Scientist: The binder covers a patch of short helices, strands and loops on a bacterial glutathione-dependent formaldehyde-activating enzyme.

The target sequence is MKTTEISCLCGTVKVQLTGHPITQFYCHCDDCQATSGGAYIGVAVYPVDAVKIMQGELTTWTLKSLPRQRCAVCGTHVMAEVPGLAQVGIKANLLPKGEFKPDFHLHCRYAVLPVKDDLPHFKDLPASFGGTDGTSNW

The starting minibinder, 81 residues long, is GKYVIRRYPNAIILNREGRILHIDLIKKKINVYIYGVDEDDEDLEMYKELAEEIKKLSSLEEVFSYLKDYLKKEGLPFTVQ

The predicted pose of the binder on its target:
């Protein structure tokens, strides 16, 4: 059974992740930009039961439909929840170096910084997530 | 350990001590994922069998009923949360 441990910047919050993520991507949506202060954010998605808070307190608030959690001490944005799907999006910068392997970019319609790489750049979502598979020309 | 079934608006999770069968419903398609179960884990064959049958179902209500019936038939204690 593979386990991965992540922590916030100050070390107060520690989280254990079980197994491999369901999916991994870069998200360019305006919510991710606003909540994390970045042009786009890496996300690794796990089932909710695969995510265990080992220590520390998280502050939770909801932006639109997604509860988001930060370390109560240092403010590191750790995760966003998708309650209807029982999924948690872990902020990929917290993963051990080399473990984040994104498969595509999402919500490129909102991008403030086009990123040229060999990955698919979905304007919104791939069909597997209920989208149209429409892509952006980057 | 004991199996736990948890229901969400568009997902169901079966969990036994970190051995997770995750089922979700997106755009009328049922997806099934197995987490925390290694190649030599005692739950692996059971979870593979469940995943194969669950993919044939068309609603989370059917999945929930199927899981309860399967666990009862196999004599495996469980709770619903």
């Amino acid at each position: 059974m593979k386990t991965t441990e992540i922590s916030c910047l100050c070390g107060t919050v520690k989280v254990q992740l079980t197994g491999h993520p369901i999916t991994q991507f870069y998200c360019h949506c305006d919510d991710c930009q606003a909540t994390s202060g970045g042009a786009y954010i890496g996300v690794a998605v796990y089932p909710v039961d695969a995510v265990k808070i080992m220590q520390g307190e998280l502050t939770t608030w909801t932006l639109k439909s997604l509860p988001r959690q930060r370390c109560a001490v240092c403010g590191t944005h750790v995760m966003a929840e998708v309650p209807g799907l029982a999924q948690v999006g872990i902020k990929a910068n917290l993963l051990p170096k080399g473990e984040f392997k994104p498969d595509f970019h999402l919500h490129c319609r909102y991008a403030v910084l086009p990123v040229k790489d060999d990955l698919p750049h979905f304007k919104d979502l791939p069909a597997s997530f209920g989208g149209t598979d429409g892509t952006s020309n980057w | 350990g004991k199996y736990v079934i948890r229901r969400y608006p568009n997902a169901i999770i079966l969990n036994r001590e970190g051995r997770i069968l995750h089922i979700d419903l997106i755009k009328k398609k049922i997806n099934v994922y197995i987490y925390g179960v290694d190649e030599d884990d005692e739950d692996l064959e059971m979870y593979k069998e469940l995943a194969e049958e669950i993919k044939k179902l068309s609603s989370l209500e059917e999945v929930f009923s199927y899981l309860k019936d399967y666990l009862k038939k196999e004599g495996l204690p469980f709770t619903v949360q």

How do they meet?

Colleague: Four binder strands and nearby loops lie against a surface that includes the target's Ile22, Pro47, Asp49 and Gly84 through Gln87. All structures and outcomes here are computed predictions, untested by experiment.

Scientist: The binder's His22, on the third strand, touches target Pro47 and Ala86 and hydrogen-bonds to the Leu85 backbone. What does His22 to Tyr do?

Colleague: Predicted binding is essentially unchanged, so the starting design stays. Tyrosine keeps those contacts, reaches target Ile22 and hydrogen-bonds to Gln87, without evident benefit.

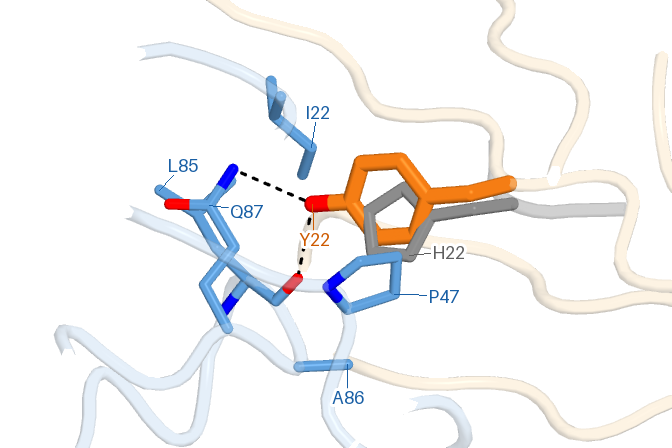
His22 to Tyr, with the old side chain gray, the new one orange, and target Ile22, Pro47, Leu85, Ala86 and Gln87 blue. These views use one predicted model apiece and draw its polar contacts as dashes; some don't hold up in repeat predictions, and the text doesn't count them.

Scientist: What about Ile26 to Val with Asp38 to Phe? The isoleucine rests on target Leu85 and Phe129, and the aspartate touches Met1 and hydrogen-bonds to its backbone.

Colleague: Computed binding goes down. The mutant cannot be placed reliably; lost packing or the lost hydrogen bond could be responsible.

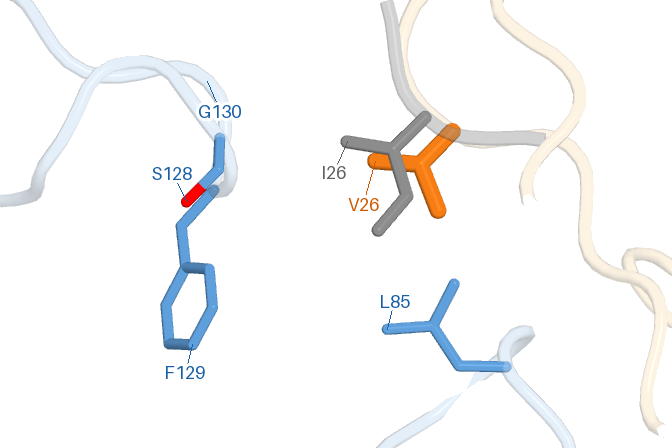
Ile26 to Val, near target Leu85 and Phe129.

Scientist: And Ile13 to Val, where the second strand meets target Asp49 and Ala86?

Colleague: That is predicted to be deleterious. No dependable arrangement emerges, but valine may be too short to fill the space.

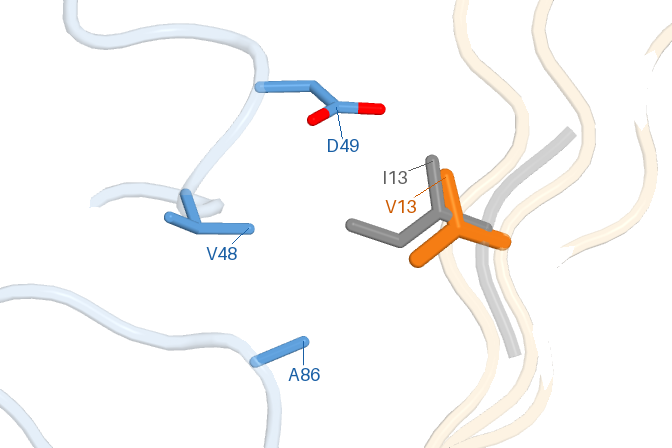
Ile13 to Val, beside target Val48, Asp49 and Ala86.

Scientist: Take Lys2 to Glu with Tyr35 to Val. The lysine, in a loop, has no lasting target contact, while the fourth-strand tyrosine lies on target Ile22 and Pro47.

Colleague: The modelled interaction gets much stronger, making this the best design so far. Glu2 makes no steady contact either, Val35 touches only Pro47, and binder Asp38 stops packing against Met1. Removing the ring may let the sheet settle better, though neither mutation can be credited alone.

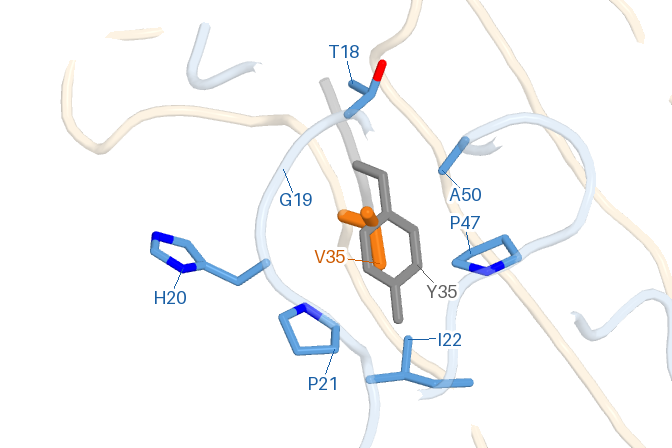
Tyr35 to Val, near target His20, Ile22 and Pro47.

Scientist: On that design, how does Glu17 to Leu fare? This loop residue just grazes target Met1.

Colleague: It is predicted to be neutral and is not kept. Leucine also only brushes Met1, probably too lightly to matter.

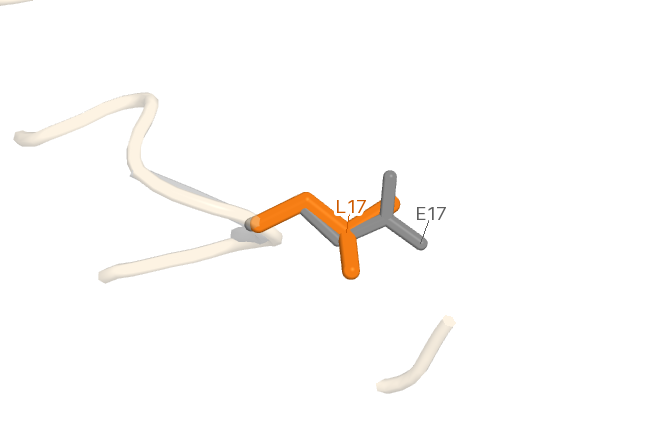
Glu17 to Leu, with no target residue near enough to draw.

Scientist: Suppose Ile20 to Val comes with Asp24 to His, both on the third strand. Ile20 covers target Pro47, Asp49 and Ala50, and Asp24 hydrogen-bonds to Gln87.

Colleague: Predicted binding is greatly reduced, and the binder's placement becomes uncertain. Thinner packing, a disrupted hydrogen bond or both may explain it.

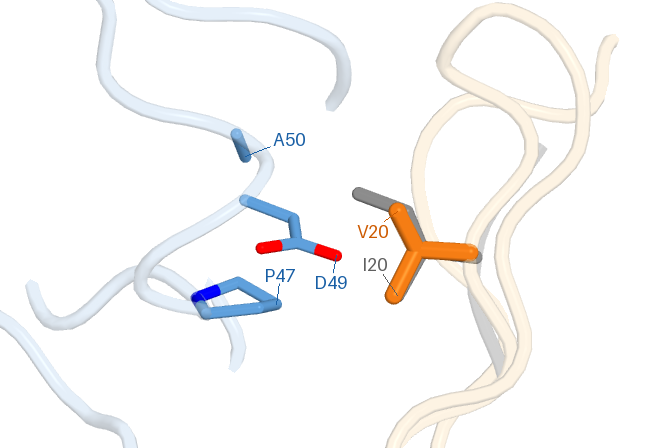
Ile20 to Val, against target Pro47, Asp49 and Ala50.

Scientist: Binder Arg6, on the first strand, forms a salt bridge with target Asp49. What happens with Arg6 to Tyr?

Colleague: Computed binding goes down sharply. The ring still touches Asp49 but has no positive charge to pair with it, which is the likely cost.

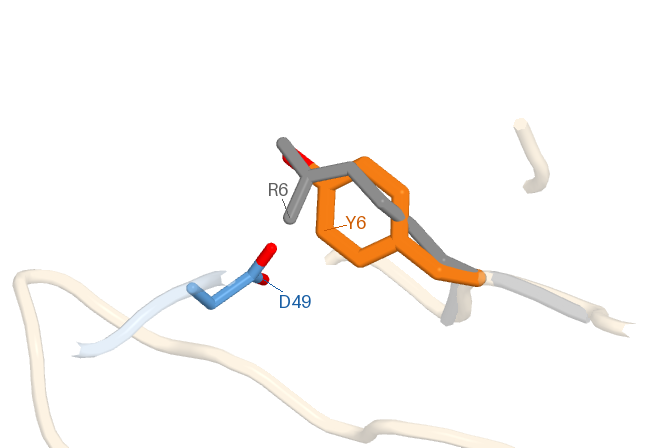
Arg6 to Tyr, beside target Asp49.

Scientist: And Arg6 to Lys, at the same salt bridge?

Colleague: Predicted binding is improved, and Lys6 is carried forward. Lysine keeps the bridge and also packs against Asp49, so the shorter cation may fit more snugly.

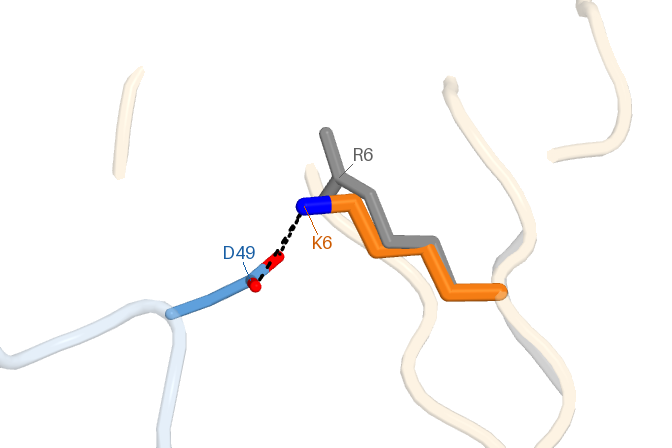
Arg6 to Lys, beside target Asp49.

Scientist: Further along that strand, Tyr8 leans on target Ala86. What of Tyr8 to Val?

Colleague: The modelled interaction gets far weaker. Valine touches Leu85 and Ala86, but binder Lys6 and Ile13 lose their packing against Asp49, as does Pro9 against Gly84. The large ring may help seat its neighbours.

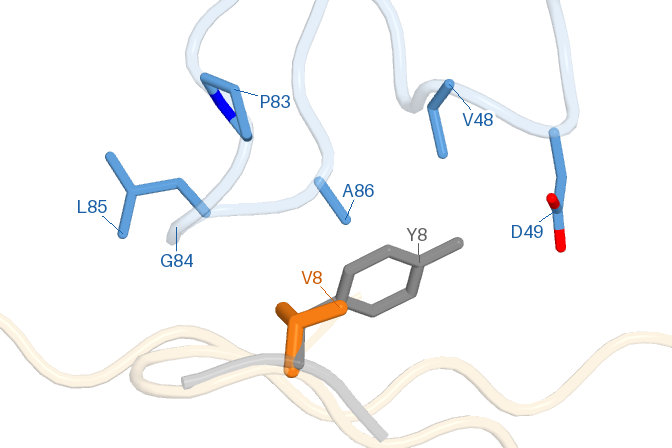
Tyr8 to Val, near target Asp49, Gly84, Leu85 and Ala86.

Scientist: What does His22 to Tyr do in the best design so far? Here the histidine touches target Ile22, Pro47 and Ala86 and hydrogen-bonds to the Leu85 backbone.

Colleague: Computed binding goes up, and Tyr22 is kept. It retains those contacts and adds packing and a hydrogen bond with Gln87, while binder Asn10 gains Leu85 and Ile13 loses Ala86. The longer reach plausibly helps, but tyrosine makes the same contacts in the starting design, so they don't explain why it helps only now.

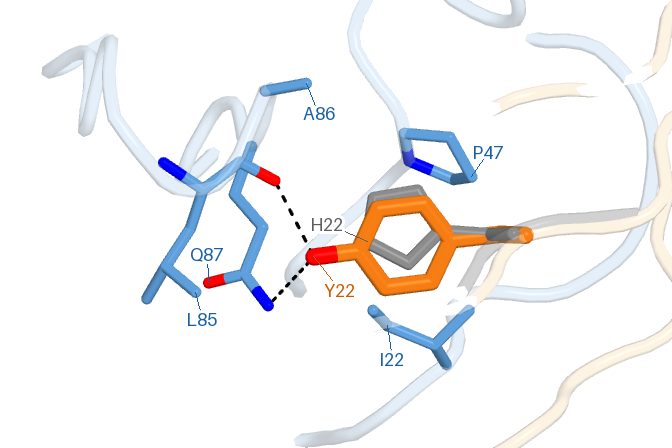
His22 to Tyr, among target Ile22, Pro47, Leu85, Ala86 and Gln87.

Scientist: Consider Asp24 to Asn with Val35 to Gln. Asp24 now touches target Leu85 besides hydrogen-bonding to Gln87, and Val35 sits on Pro47.

Colleague: This mutant is inferior by the score. Asn24 keeps Leu85 but loses the Gln87 bond, and binder Tyr22 loses Ala86. Gln35 keeps Pro47 and hydrogen-bonds to the target's His20 backbone, apparently not enough to compensate.

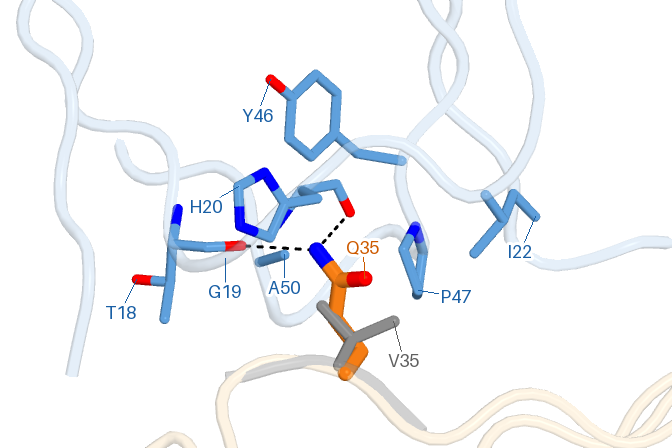
Val35 to Gln, near target His20, Ile22 and Pro47.

Scientist: How about Pro9 to Gln with Ala11 to Tyr? The loop proline meets target Gly84, and the second-strand alanine meets Leu85.

Colleague: The pair is predicted to be strongly deleterious, with no trustworthy bound structure. Glutamine might loosen the loop, or tyrosine might crowd Leu85.

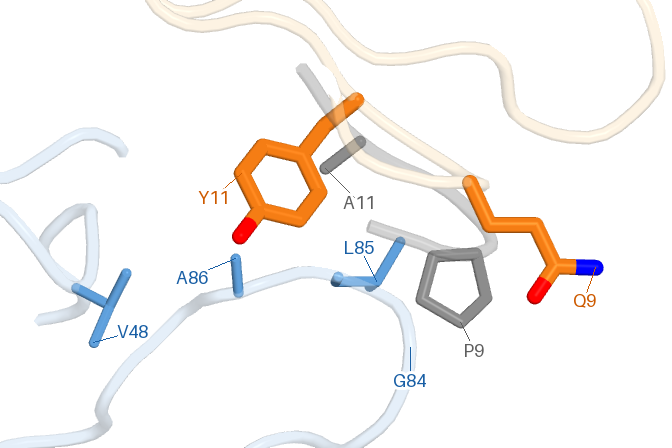
Pro9 to Gln and Ala11 to Tyr, near target Gly84, Leu85 and Ala86.

Scientist: And Glu17 to Gln, at that glancing contact with target Met1?

Colleague: Predicted binding is about the same, so Glu17 stays. Glutamine hardly reaches Met1 either, suggesting that charge matters little here.

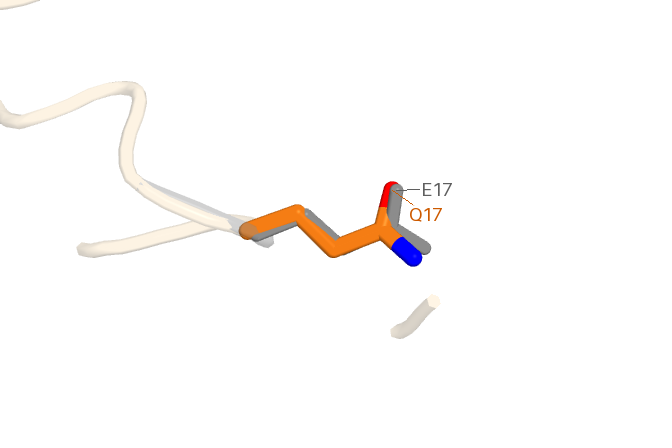
Glu17 to Gln, with no target residue close enough to show.

Scientist: What about Lys27 to Pro with Val35 to Leu? The loop lysine touches target Gly130 and hydrogen-bonds to its backbone, and the valine contacts Pro47.

Colleague: The modelled interaction gets weaker. Pro27 touches Gly130 without the hydrogen bond, and Leu35 adds target Ile22. Binder Arg19, Ile20 and Tyr22 lose Met1, Pro47 and Ala86, respectively. Proline's inability to donate a hydrogen bond, or leucine's bulk shifting the sheet, could be the cause.

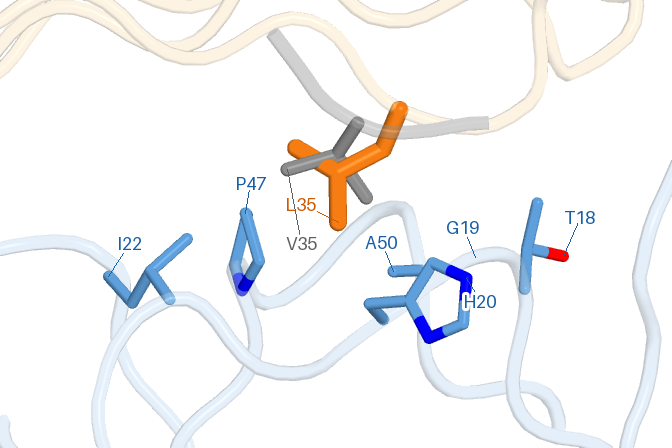
Val35 to Leu, near target Ile22 and Pro47.

Scientist: Binder Asn31, on the fourth strand, skims target Ser128. What does Asn31 to Tyr give?

Colleague: Computed binding goes down steeply. Tyrosine lies against Ser128, and the contacts don't explain the drop.

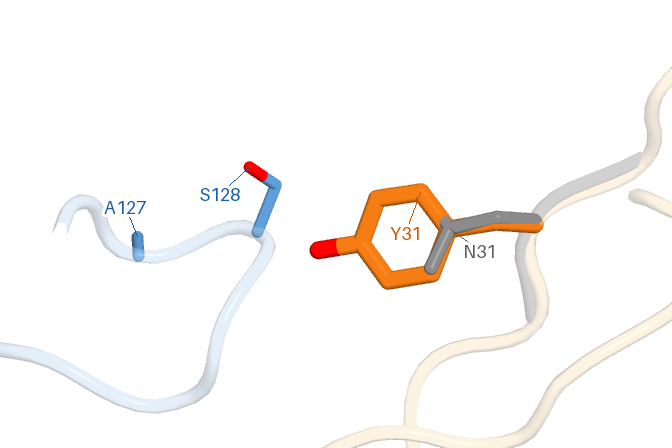
Asn31 to Tyr, beside target Ala127 and Ser128.

Scientist: And Ile13 to Val in the present design, where the isoleucine touches only target Asp49?

Colleague: Predicted binding is reduced again. Valine keeps that contact, so any loss from its smaller size is presumably subtler than the contacts show.

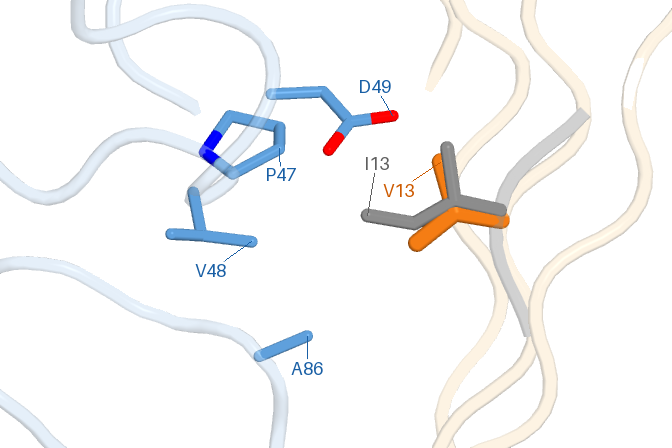
Ile13 to Val, near target Pro47, Asp49 and Ala86.

Scientist: Which design is best overall?

Colleague: The one carrying Lys2 to Glu, Arg6 to Lys, His22 to Tyr and Tyr35 to Val. Its predicted binding is greatly improved over the start, and its interface is modelled with confidence.

Its sequence is GEYVIKRYPNAIILNREGRILYIDLIKKKINVYIVGVDEDDEDLEMYKELAEEIKKLSSLEEVFSYLKDYLKKEGLPFTVQ

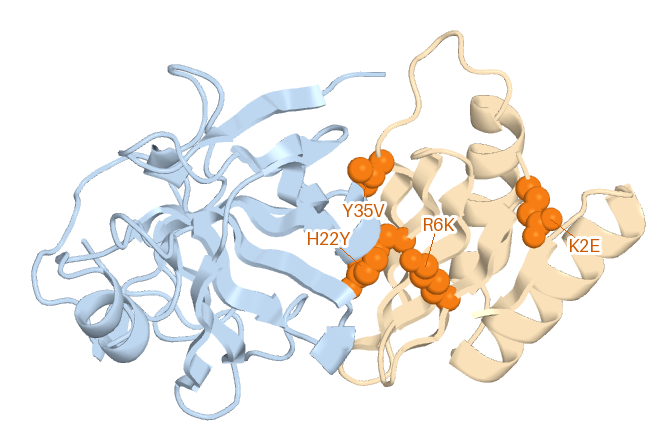
The final complex, with the target pale blue, the binder pale orange and the changed side chains as orange spheres.

Scientist: So what does this target want from a binder?

Colleague: The predictions favor surrounding target Asp49 with a positive charge at binder position 6, preferably lysine, along with isoleucines at 13 and 20 and a hydrogen bond from Asn15. Along target Gly84 to Gln87, they favor tyrosine at 8 and, in the improved design, at 22, with Asp24 bonding to Gln87 and the Asn10 backbone to Gly84. A compact valine at 35 appears to suit target Pro47, though that position only changes alongside others.

They argue against tyrosine at 6 or 31 and against shrinking 8 or 13 to valine. With less certainty, since the evidence comes from paired mutations, they favor leaving the binder's Pro9, Ala11, Ile20, Asp24, Ile26, Lys27 and Asp38 alone. An added contact is no guarantee of stronger predicted binding.